A protein surface that mixes greasy side chains with polar ones sets a binder a double problem: it must cover the hydrocarbon without stranding groups that give up their hydrogen bonds to water. The site considered here, formed by helices and a neighbouring loop on a lipoprotein, is such a surface, and the binder is a nanobody. Every structure and binding outcome below comes from computational prediction, not from measurement.

Target sequence: MSTSRRATGAAALLVMVTGVAGCGSSQLFHDSTTAASYQGGRVSVDQVDQAVQGIKTAFGANAATFDAKTAITYLLFADEFQRVAGENGGAVSAAQARGEFAQRKVSNPSTAAVTALRSNIALGNIGRNPQGVAEINKLLQQQSVQVNPRFGTWSKSNGVIATNEPWILSAKKS

Starting nanobody: QVQLVETGGGLVQPGGSLRLSCTASGFIKRTIFKTWYRQAPGKQRELVAVINVLNNETNYTDSVRGRFTISRDNTKNMVYLQMNSLKPEDTAVYYCNVGDPDSWGQGTQVTVSS

The predicted pose of the binder on its target:
């Protein structure tokens, strides 16, 4: 017996299984606190904010291009990035990432910022290996990701979050 | 369906510079990693440079680090390879790849001869 008096309704947005074909948004995206999700996981808006803030605080100008779309990708696929990096000895521990923050005088980084930095370093290690490069590109092109419209739209053919264009906001789910 | 066209190769003396461009026609895939490869006669194609389009971070094979620079123009879907301080060992056909391991152009010949 479900208590339908929960905030299941109204505002919005996401329940895991309830989708509505959204007019210009994903029909499966009903929760304004979720930044993105796919069958392998999900990321909250708070996690994205913590990752962006933590990375920019520690790295300053060297993080100028680190935005919410990048943070979503780094957080959402963190486990896959570590797995692929690890196939060539390049997996990155939380301790390694916390060490990088400590060297920049950030002693208590959020878990989200640590995870984002782990993904960044892992992708750097993957980028030294052509097999890993191809594997990551293919892996992401196989995913169907539901992205909160404020951040953009998942481009399955490219395996990235693309900036919304006016015509994309009116497009049906594919 | 995507055609890749590499340009900018040529004959240059040691110490010279060249800038390679990768132009794609048709539907262009915009994957996380974009790359330059090279293949010298009788050798396997090797990875030269990689750019992560999410954060613009780059990686290079050790023999070109500090001399070559990969870059991109996201609005034009172009990838570049700036090649400075060229050596005879850099002589090869250079290929770009925009994330599809089955799509290659004809490449562009770089010849560095003294």
């Amino acid at each position: 017996m479900s208590t339908s008096r929960r905030a299941t309704g109204a505002a919005a947005l996401l329940v895991m299984v309830t989708g509505v074909a959204g007019c210009g948004s994903s029909q499966l995206f009903h929760d304004s606190t979720t930044a993105a999700s796919y069958q392998g996981g999900r990321v909250s808006v708070d996690q994205v904010d913590q990752a962006v803030q933590g990375i920019k605080t520690a790295f300053g100008a060297n993080a100028a291009t680190f935005d919410a779309k990048t943070a979503i990708t780094y957080l959402l696929f963190a486990d896959e990035f570590q797995r692929v990096a690890g196939e060539n000895g390049g997996a990155v521990s939380a301790a390694q990432a916390r060490g990088e923050f400590a060297q920049r005088k950030v002693s208590n980084p959020s878990t989200a910022a640590v995870t984002a930095l782990r993904s960044n370093i892992a992708l750097g290690n993957i980028g030294r290996n052509p097999q890993g490069v191809a594997e990551i590109n293919k892996l992401l092109q196989q995913q169907s990701v539901q992205v909160n419209p404020r951040f953009g739209t998942w481009s399955k053919s490219n395996g990235v979050i693309a900036t919304n264009e006016p015509w994309i906001l009116s497009a049906k789910k594919s | 369906q995507v055609q890749l066209v590499e340009t900018g190769g040529g004959l240059v003396q040691p110490g010279g510079s060249l800038r390679l461009s990768c132009t794609a026609s048709g539907f262009i895939k915009r994957t996380i990693f974009k790359t330059w490869y090279r293949q010298a006669p009788g050798k396997q194609r090797e990875l030269v440079a990689v750019i992560n389009v999410l954060n613009n971070e780059t990686n290079y094979t050790d023999s070109v680090r500090g001399r070559f620079t990969i870059s991109r123009d996201n609005t034009k879907n172009m990838v570049y390879l700036q090649m400075n301080s060229l050596k005879p060992e850099d002589t090869a056909v250079y290929y770009c790849n925009v994330g599809d391991p089955d799509s290659w152009g004809q490449g562009t010949q770089v010849t560095v001869s003294s």

Residues are numbered sequentially along each chain, not by an antibody scheme. At the start, the binder's CDR1 loop lays T31 against target Q141, I32 against L140, and F33 among L123, I126, G127, V133, I136 and N137. In CDR2, V50 meets target V133, L54 meets Y74, N55 hydrogen-bonds to Y74 and N120, and N59 lies along G127 and R128. Framework L47 rests on target P130.

The first variant makes two CDR1 swaps, F27N and R30P, and predicted affinity increases greatly. F27 only grazed target S157, and N27 has no lasting contact. R30 skimmed target N158 and V160, whereas P30 packs against L140. The binder also shifts, bringing its K29 onto target Q141 and its I32 onto I136. Proline may help by stiffening the loop and offering hydrocarbon to a leucine, but the two swaps cannot be credited separately. Both are carried forward.

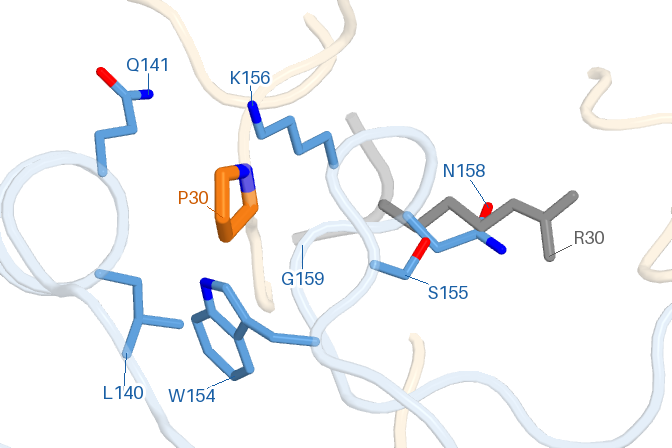
R30P near target L140, Q141 and W154, with the old side chain gray, the new one orange and target residues blue. In every panel, a dashed line is a polar contact in that particular model; only those that persist from model to model count as bonds in the text.

P30H is disfavored by the calculation. Where proline packed on target L140, histidine only brushes Q141, N158 and G159. The compact nonpolar ring seems to suit this spot better than a polar one, and P30 stays.

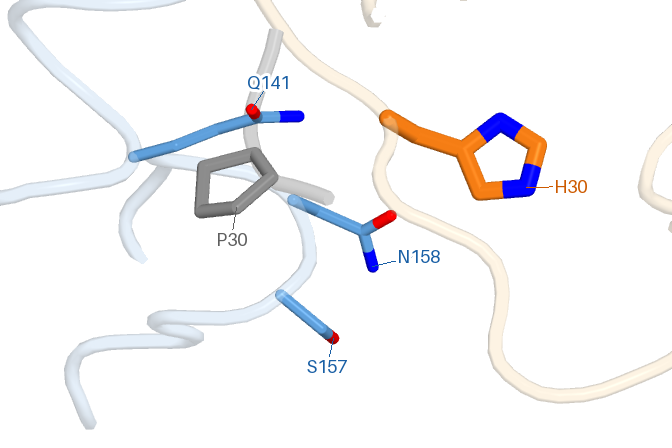
P30H with target Q141, S157 and N158.

N27Y is predicted to be severely damaging. Neither residue holds a steady contact with the target, yet the binder's N59 loses its packing on target G127, and its G99 loses a backbone hydrogen bond to Q141. Direct contacts at position 27 do not explain this; a bulky ring may disturb how CDR1 sits.

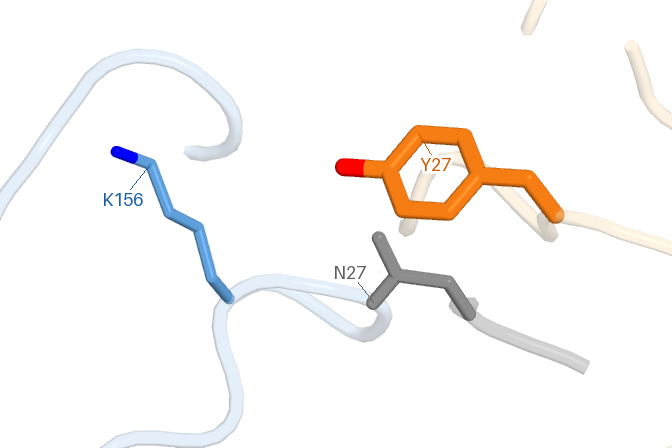
N27Y with target K156.

I32Y gives a much poorer predicted binder. Isoleucine nestles among target F81, L123, I136 and L140 while its backbone hydrogen-bonds to N137. With tyrosine, the calculation finds no reliable binding arrangement. This hydrophobic pocket probably cannot accommodate a larger ring tipped with a hydroxyl.

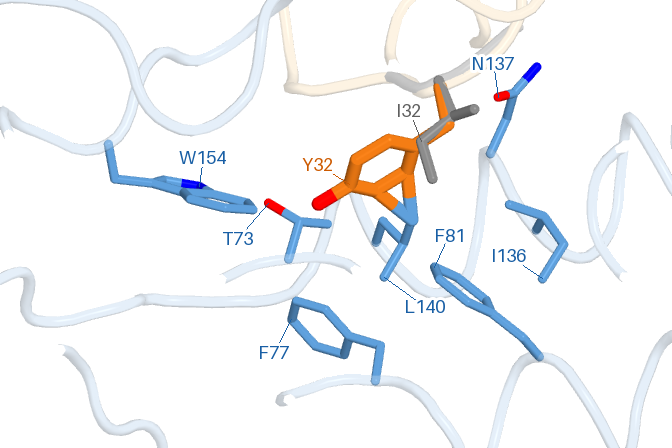
I32Y among target residues including F81, I136, N137 and L140.

With D100N, in CDR3, predicted affinity decreases. Aspartate and asparagine both barely reach target Q141, although the binder's T31 loses a hydrogen bond to target N137. The swap removes a charge while preserving shape, but the local contacts do not show why that matters.

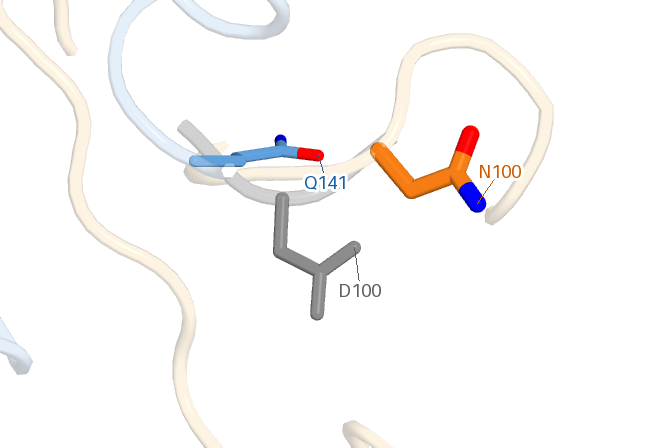
D100N with target Q141.

V50L is predicted to destabilize the complex sharply. Valine packs on target V133, and the leucine variant has no dependable docked position. Both side chains are hydrophobic, so the likely trouble is leucine's extra length or different branching.

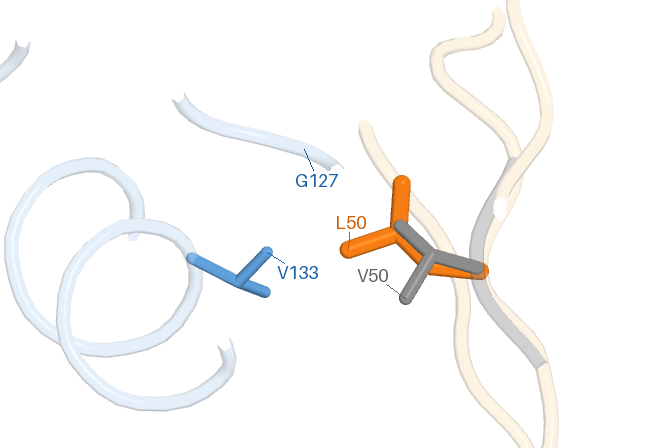
V50L with target G127 and V133.

I32N is strongly disfavored by the calculation. In place of isoleucine's fit against target F81, L123, I136 and L140, no convincing complex emerges. Asparagine is not bulky, but its amide would probably lack partners among these hydrocarbons. Taken with tyrosine, it suggests that the pocket selects for both size and nonpolar character.

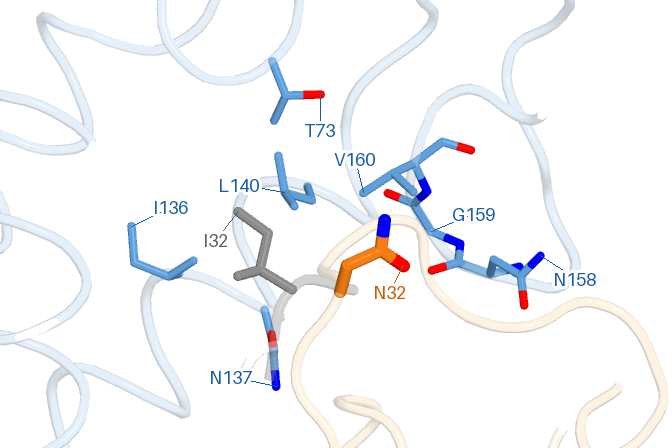
I32N among target residues including T73, I136, N137 and L140.

N52K, in CDR2, lowers predicted affinity steeply. Asparagine only just touches target L123, yet with lysine the binder cannot be placed with confidence. A lightly contacting residue need not have room to spare, and a long, charged chain may be hard to fit beside this leucine.

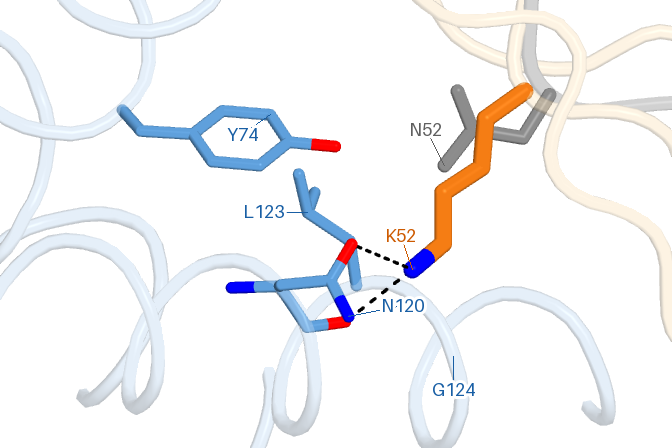
N52K with target Y74, N120, L123 and G124.

L54Q makes a poorer predicted binder. Leucine packs on target T73, Y74 and V160, while glutamine retains only Y74. A branched hydrocarbon appears to bridge these residues better than a polar amide does.

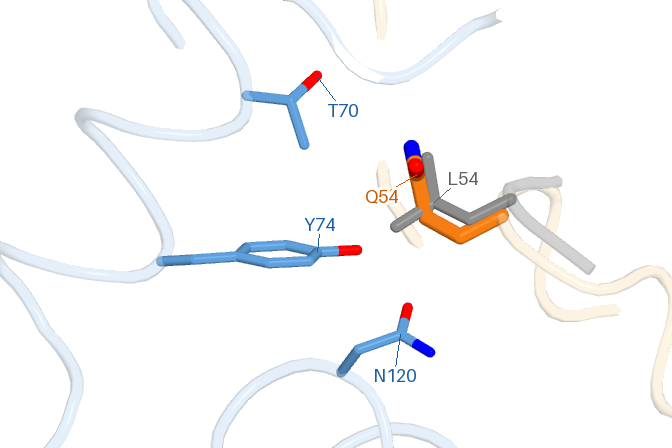
L54Q with target T70, Y74 and N120.

The next variant pairs F33L with N59G and is predicted to be highly damaging. F33 spreads across target L123, I126, G127, V133 and I136, with a backbone hydrogen bond to N137, and N59 lies on G127 and R128. The variant has no well-defined pose. Both swaps remove side-chain bulk from the interface, and either or both could be responsible.

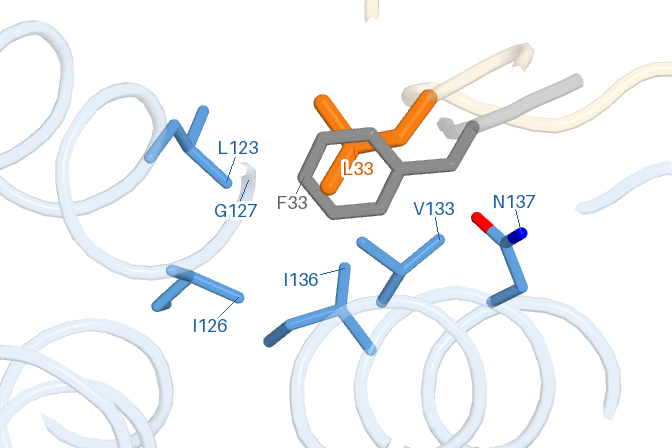
F33L with target L123, I126, G127, V133, I136 and N137.

I28T is predicted to be advantageous. Isoleucine packed on target S157, whereas threonine lightly touches K156 and S157. Closer packing therefore does not account for the gain; a smaller, hydroxyl-bearing residue may be more comfortable beside this polar loop. T28 joins N27 and P30 in the best design so far.

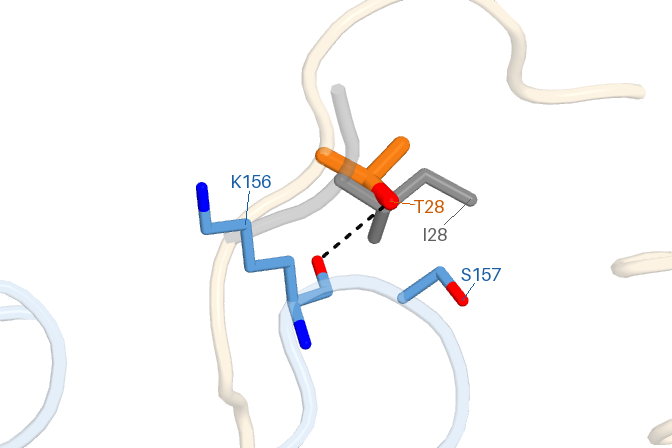
I28T with target K156 and S157.

D102L, in CDR3, is heavily disfavored by the calculation. Aspartate has no persistent target contact, but the leucine variant yields no trustworthy pose. Contacts offer no explanation, though the acid might support the loop's shape or provide a useful charge at a distance.

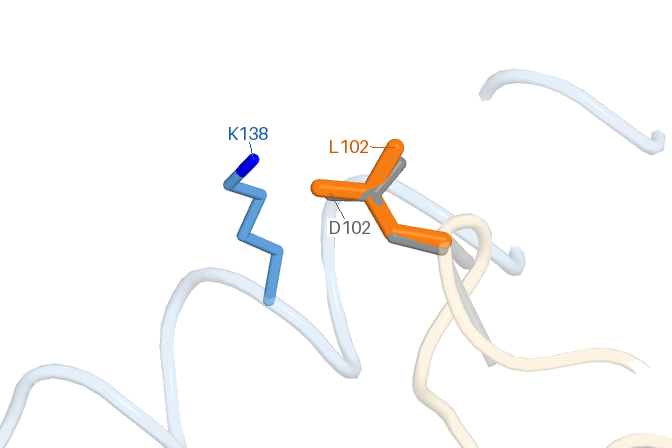
D102L with target K138.

With N55W, predicted affinity decreases markedly. Asparagine hydrogen-bonds to target Y74 and N120. Tryptophan instead packs on them and on target I55, F59, A63, F66 and L117, with hydrogen bonds involving N62 and T65. The binder moves, gaining contacts through its Y37, L47 and N52, but K29 leaves target Q141 and P30 leaves W154 and K156. The new packing apparently fails to repay the lost asparagine bonds and the displaced CDR1, so a broader contact patch need not be a better one.

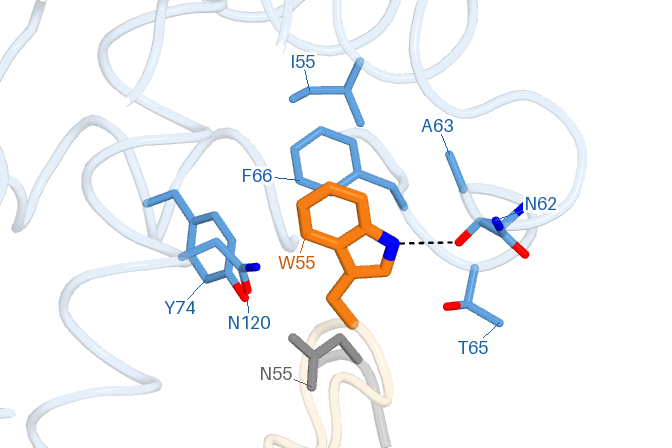
N55W among target residues including I55, F66, Y74 and N120.

Combining I32Y with D100W is predicted to destabilize the complex severely. I32 occupied the pocket of target F81, L123, I136, L140 and V160, and D100 grazed Q141; after the swaps, no reliable arrangement is found. I32Y was already very damaging alone in the earlier calculation, so this variant says little about W100.

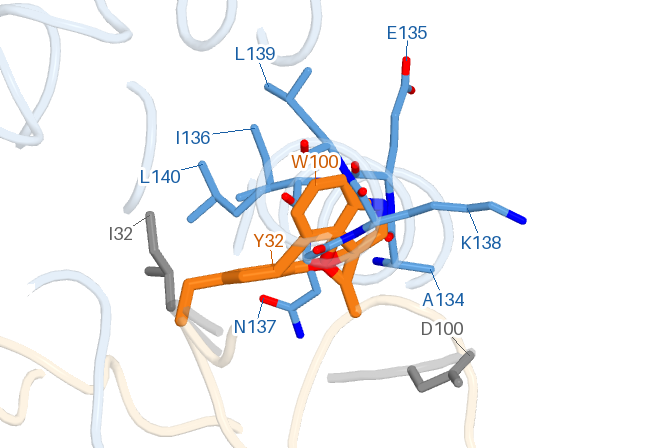
I32Y and D100W, with the target stretch from A134 to L140.

T31H is favored by the calculation. Threonine hydrogen-bonded to target N137. Histidine packs against that residue instead, and its backbone forms a hydrogen bond with the backbone of target G159. The binder's P30 regains target L140 while losing K156, and its L54 gives up a backbone hydrogen bond to T70. The benefit may come from linking the target's helix and loop through one residue. H31 is kept.

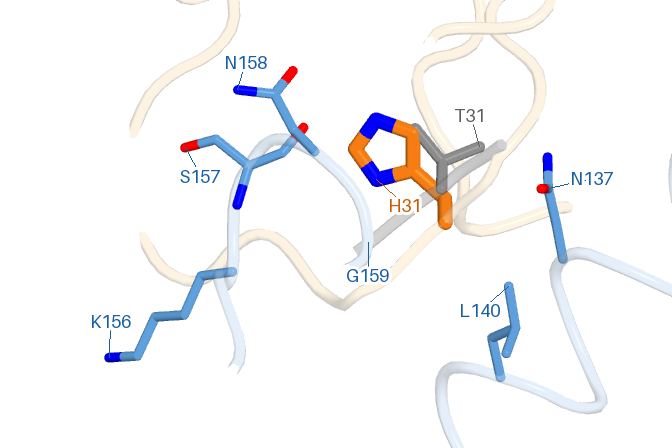
T31H with target residues including N137, L140 and G159.

The best design overall carries F27N, I28T, R30P and T31H, all in CDR1. It is a far better predicted binder than the start, and its interface is modelled with confidence.

Final nanobody: QVQLVETGGGLVQPGGSLRLSCTASGNTKPHIFKTWYRQAPGKQRELVAVINVLNNETNYTDSVRGRFTISRDNTKNMVYLQMNSLKPEDTAVYYCNVGDPDSWGQGTQVTVSS

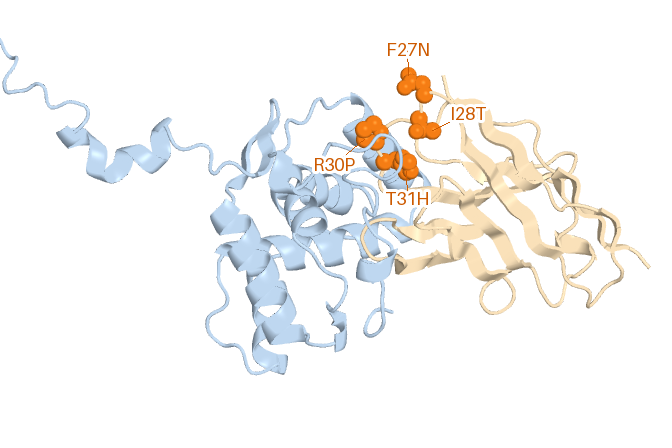
The whole final complex, with the target pale blue, the binder pale orange and side chains that differ from the start as orange spheres.

The predictions favor an interface built around binder positions 30 to 33. Position 32 wants a branched hydrocarbon such as isoleucine for the pocket of target F81, L123, I136 and L140. F33 covers the adjoining patch, though it was never changed alone, and both residues hold target N137 through their backbones. Proline suits position 30 against target L140 and W154, and histidine suits position 31 between N137 and G159. At the loop's edge, modest polar residues are preferred at 27 and 28.

In CDR2, the calculations favor a compact valine at 50 against target V133, a leucine at 54 against T73 and Y74, and a small hydrogen-bonding amide at 55 for Y74 and N120. They argue against polar replacements at 32 and 54, and against extra bulk at 27, 32, 50, 52 and 55. They also favor keeping the binder's aspartates at 100 and 102, even though these make little or no contact with the target.